A lysine, long and positively charged, stands out from a patch of strands and loops rich in alanine, valine, leucine and proline. This patch is the binding site on our target, the K structural protein from Microbacteriaceae.

Target sequence: MDLSITSTSTGGSDKTWLASDHGLSNALPRTLDVTKFVSGVHYDAATKVLKSGIAIAKITAGGLYGPYDTTATDGRQTAYDSFTAVEVPLLLANGATSAKVAVAVVRHAIINTPALPVAAQRAGGASDVTTGATSGDFVFES

Starting minibinder, 63 residues: SPNFSEEEWFEVMVRYVNRFFGADLFPSEEAMREFVRQSFDALKEQLESYSREELYRLVYGNQ

Here is the predicted structure of the unmutated complex.
Amino acid sequence: MDLSITSTSTGGSDKTWLASDHGLSNALPRTLDVTKFVSGVHYDAATKVLKSGIAIAKITAGGLYGPYDTTATDGRQTAYDSFTAVEVPLLLANGATSAKVAVAVVRHAIINTPALPVAAQRAGGASDVTTGATSGDFVFES
Amino acid sequence: SPNFSEEEWFEVMVRYVNRFFGADLFPSEEAMREFVRQSFDALKEQLESYSREELYRLVYGNQ
């Protein structure tokens, strides 16, 4: 293990959803199905940069990931896997939106719940991560 | 398309991940390289629309 403390402890406006006193121990890869993410919810329409801190869930067919959504019917409704750890540009060189992107995720974290970027995933939201099932290990703070 | 070999793709992808995700996200360089191996197909799909020169500029900055 290289580090016991990550550099993200410096008051991170970029990662306000992640408690600043806790470091990432390992980032894991997931491949996102970009078509499942919604402009204005998961990414800014103008920049097309995907937000960090989105809870994601496995789509049963094909093994890609989309946003955790309890109203889904493709497997994302059952349990979330992780939170995205980085912002990800969605645009290709030709200006089109990618169909798939690689992302780093965390499966163990302390979460500043009110700062989560997706309102539906906050406490009391339609896809509330504090009551949702997960294979990850998260502590939720307010 | 940059028309890279798989080895060339891998090294460019490591530089992309280092630059845009950040090396401090990973506990070691080997962990970052393993991330790239597991993400190879998705990273290639994302980056193959760039020309060779554009991709080098993307991962090296103003070089």

Every structure and outcome here is a computational prediction, and none has been tested by experiment. Each candidate is compared with the parent sequence, the best design so far, and substitutions are always in the binder.

The first candidate changes A to L at position 42, in helix 2, and predicted affinity falls. The alanine rests against target T31 and A102, whereas with leucine the binder cannot be placed reliably. Leucine may be too large for the space between helix and strands.

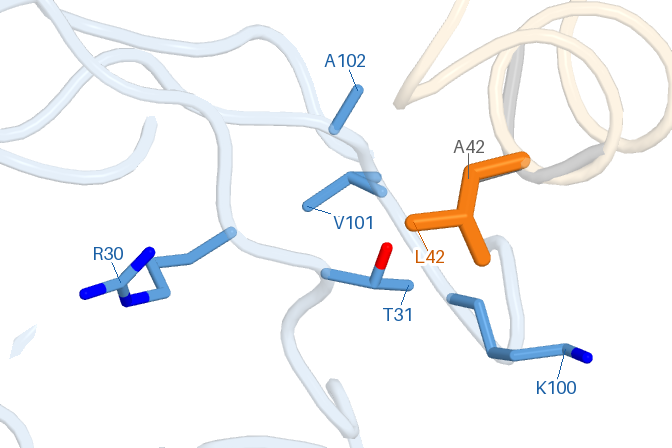
A to L at position 42, overlaid on the parent pose near target T31 and A102, with the old side chain gray, the new one orange and target residues blue. Only one of the repeated predictions is pictured each time, with dashes for its possible hydrogen bonds; the text counts only contacts that most of the models share.

Next come E to R at position 29 and Q to N at position 46, which leave predicted affinity about level. Neither residue at 29 holds a target contact. The shorter amide at 46 still touches target V101 and adds a hydrogen bond to target S98, but binder F21 loses target V103 and A104. The parent sequence stays.

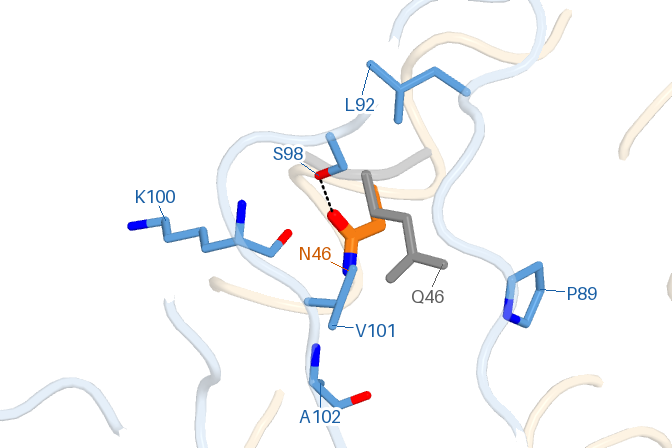
Q to N at position 46, with target S98 and V101.

With A to V at position 42, the modelled interface improves. Valine keeps target T31 and A102 and also reaches V101. Its compact branched side chain probably fills a space that alanine leaves open and leucine overfills. V42 is carried forward.

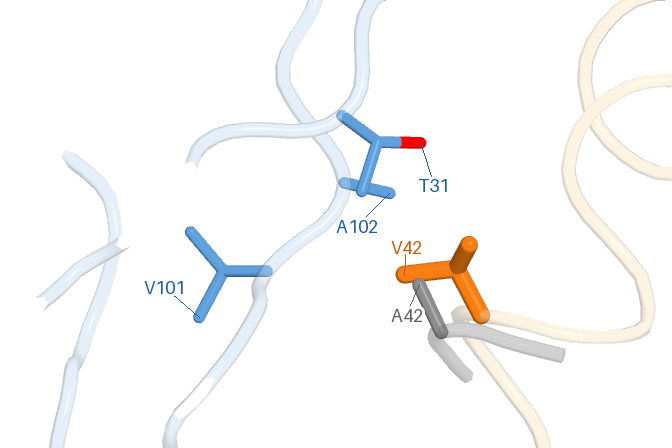
A to V at position 42, with target T31, V101 and A102.

Changing F to M at position 21, in helix 1, makes little difference to predicted affinity. The ring lies against target V86, V103 and A104, while methionine keeps only V86. The contacts do not explain why this loss is tolerated. F21 is retained.

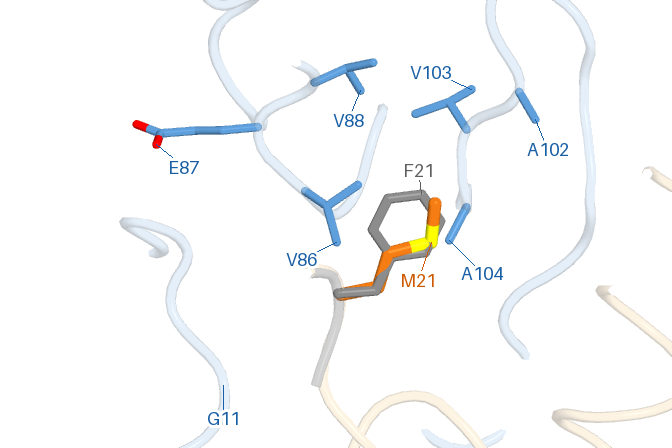
F to M at position 21, beside target V86, V103 and A104.

The next substitution is E to F at position 45, in helix 2, and predicted affinity rises sharply. Glutamate forms a salt bridge with the target's lysine, K100; phenylalanine instead lies against target A99 and K100. Lysine has a long hydrocarbon stem beneath its charge, and covering such nonpolar surface may be worth more than an ion pair that competes with water. F45 joins the parent sequence.

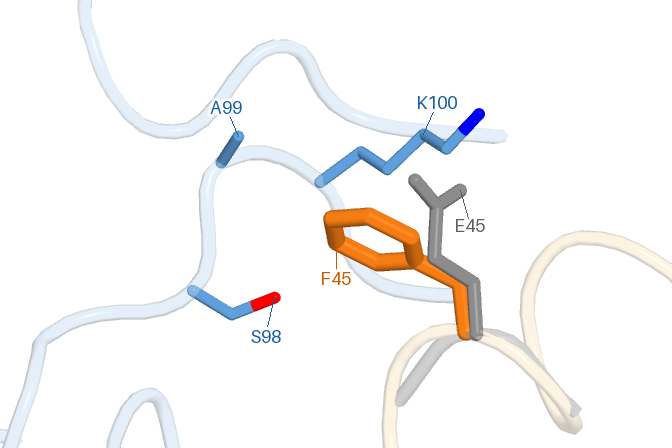
E to F at position 45, with target S98, A99 and K100.

Pairing Y to F at position 16 with L to K at position 25 improves the modelled interface. In helix 1, the tyrosine only grazes target P89, while phenylalanine settles against it. In the loop, leucine's contacts include target L24, V86 and a backbone hydrogen bond with A27; lysine keeps V86 and forms a salt bridge with target D14.

The binder also shifts, bringing its F21 onto target V88 and its F26 onto target A27 and A104, while its F35 leaves target L28. Either substitution could contribute, and both are carried forward.

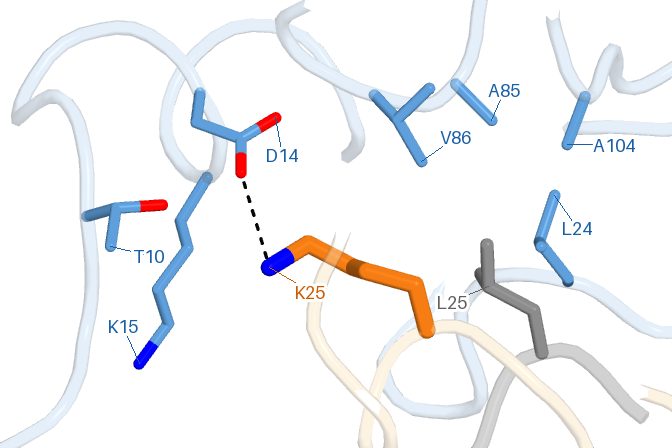
L to K at position 25, with target D14, L24 and V86.

After L to F at position 58, in helix 3, predicted affinity falls steeply. Leucine has no stable target contact, and the ring reaches target D2 and L3. Meanwhile binder F26 loses target A27, and binder Q46 loses its hydrogen bond to the backbone of target L91. A new contact at the periphery may come at the expense of the main site.

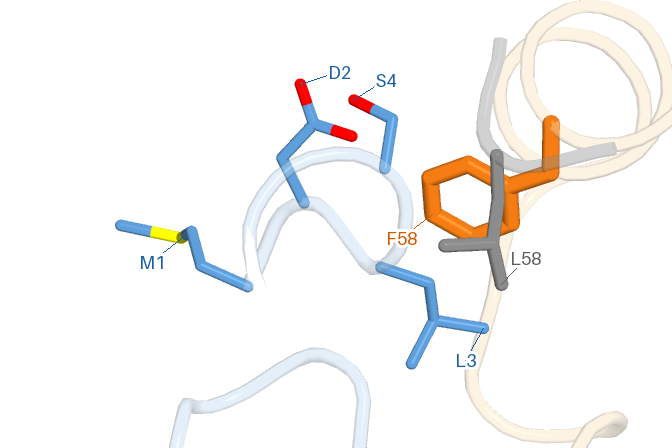
L to F at position 58, near target D2 and L3.

A candidate combines K to L at position 25 with L to F at position 58, and the modelled interface deteriorates. The salt bridge to target D14 disappears, the new ring touches target L3, and binder F21 and F26 both lose packing. The decline is smaller than with F58 alone, so the effects do not appear simply to add.

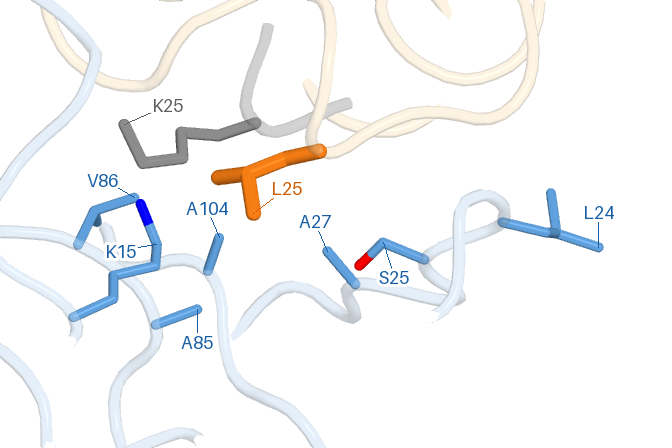
K to L at position 25, with target L24, A27 and V86.

For D to E at position 24, predicted affinity is essentially unchanged. Neither acid makes a lasting target contact from this loop position, so the extra length probably has nothing to act on. The parent sequence keeps D24.

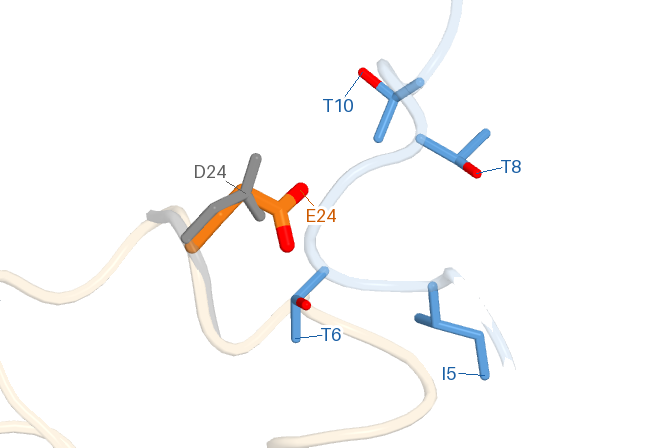
D to E at position 24, near target I5, T6, T8 and T10.

When K to L at position 25 accompanies E to D at position 29, predicted affinity falls. Leucine touches target L24 and V86 but cannot pair with target D14. Binder F16 and F20 also come away from target P89, and binder F21 from target V88. Position 29 remains out of contact, making loss of the lysine the likelier cause, although it is not tested alone.

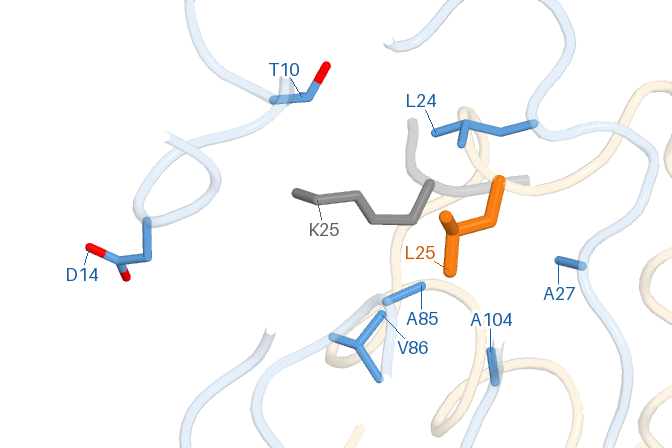
K to L at position 25, beside target D14, L24 and V86.

With L to V at position 43, in helix 2, the modelled interface deteriorates. Leucine sits against target A102, which the shorter valine hardly reaches, and binder Y50 loses its hydrogen bond to the backbone of target L91. The side chain that suits position 42 seems too short one residue along.

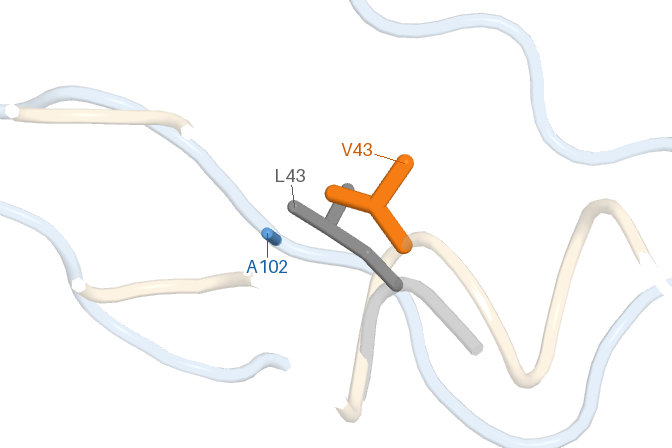
L to V at position 43, with target A102.

Another candidate changes L to K at position 43, and predicted affinity falls a long way. Leucine's contact with target A102 gives way to a complex too uncertain to interpret. A plausible reason is the cost of pressing a charge against a nonpolar surface. L43 stays.

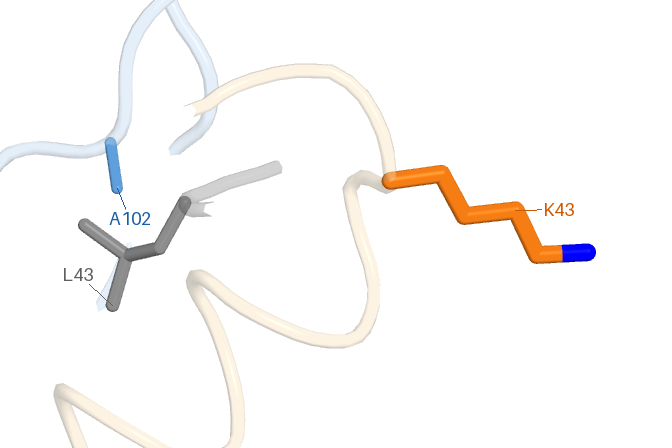
L to K at position 43, overlaid on the parent pose beside target A102.

Together, K to L at position 25 and F to E at position 45 make the modelled interface deteriorate severely. The loop trades target D14 and V86 for L24 and A27. Where the ring covered target A99 and K100, glutamate only brushes L92 and K100. The binder shifts, and its helix 1 rings lose target V88 and P89. The drop exceeds those of the other candidates that restore L25, consistent with a separate contribution from F45.

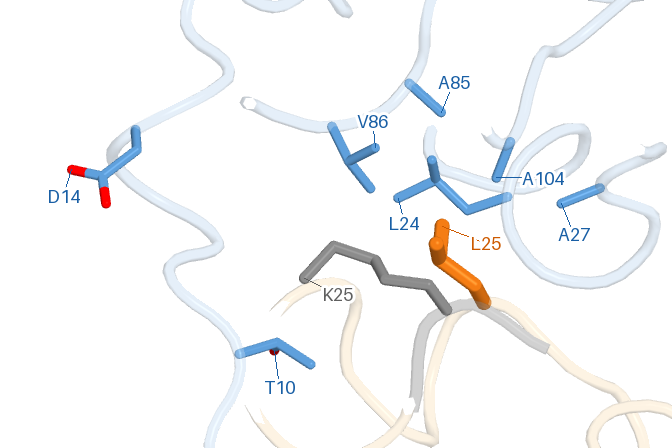
K to L at position 25, with target D14, L24, A27 and V86.

Substituting E to Q at position 54, in helix 3, leaves predicted affinity much as it was. Glutamate skims target A93, and glutamine skims target L3 as well. The charge appears to matter little at this fringe, and the substitution is not kept.

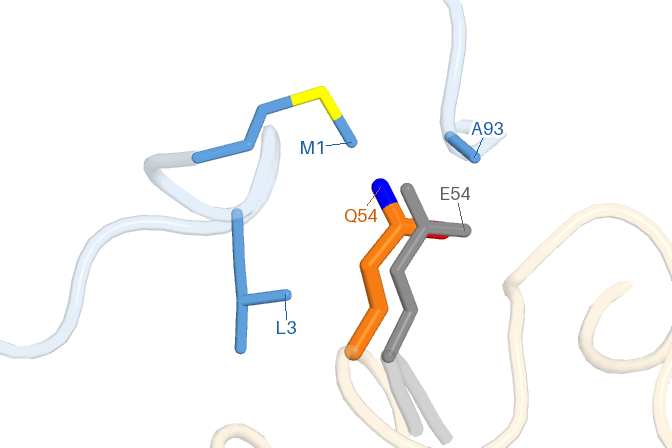
E to Q at position 54, near target M1, L3 and A93.

With V to A at position 42 and S to E at position 49, predicted affinity falls. Alanine keeps target T31 and A102 but gives up K100 and V101. Serine touches target L92 and hydrogen-bonds to the backbone of target A93, while glutamate scarcely meets A93. The earlier gain from valine suggests that position 42 contributes, but the effect of position 49 cannot be separated.

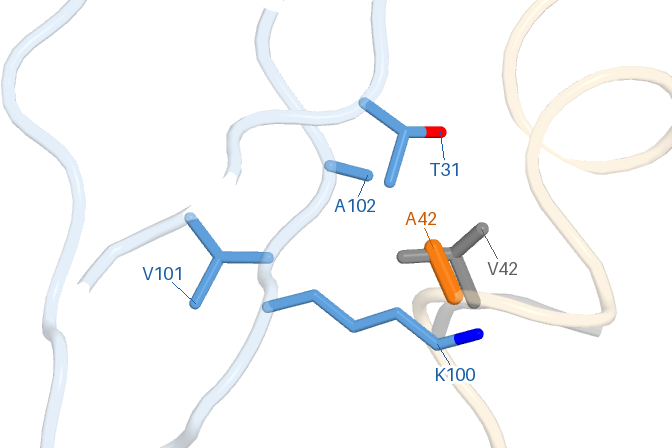
V to A at position 42, with target T31, K100, V101 and A102.

Changing K to R at position 44 leaves the modelled interface about the same. Although it lies between binder L43 and F45, this position makes no steady target contact with either side chain, presumably because the helix turns it away. The parent sequence stands.

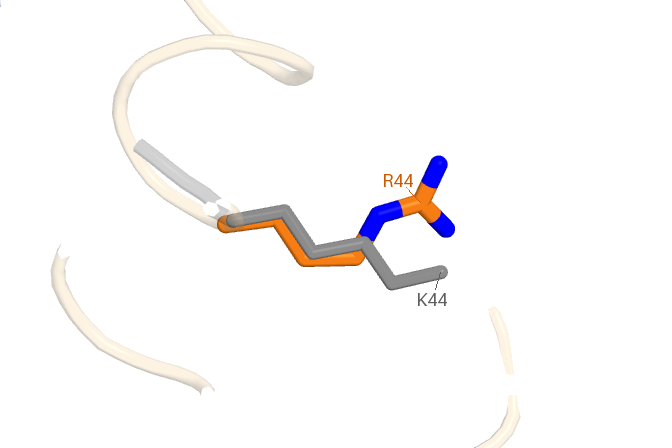
K to R at position 44, with no target residue close enough to be drawn.

The best design overall carries Y to F at position 16, L to K at position 25, A to V at position 42 and E to F at position 45. Its predicted affinity is far above that of the start, and its interface is modelled with confidence.

Final sequence: SPNFSEEEWFEVMVRFVNRFFGADKFPSEEAMREFVRQSFDVLKFQLESYSREELYRLVYGNQ

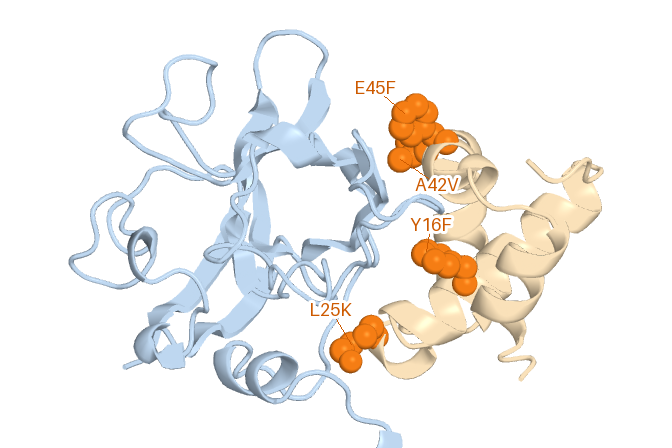
The whole final complex, with the target pale blue, the binder pale orange and side chains that differ from the start as orange spheres.

For this target, the predictions favor closely fitted nonpolar side chains along helix 2: a compact valine at 42 against target T31 and K100 to A102, a leucine at 43 reaching target A102, and a phenylalanine at 45 over target A99 and K100. Binder rings at 16, 20 and 21 cover target V86, V88 and P89, with methionine tolerated at 21 in an earlier parent sequence, while rings at 26 and 35 meet the surface around target A104.

Around this core, the favored design pairs a lysine at 25 with target D14, and binder Q46, S49 and Y50 hydrogen-bond to the target backbone between P89 and A93. Conservative substitutions at 24, 44 and 54 change little. The predictions argue against alanine or leucine at 42, a shorter or positively charged residue at 43, glutamate at 45, phenylalanine at 58 and, less directly, leucine at 25.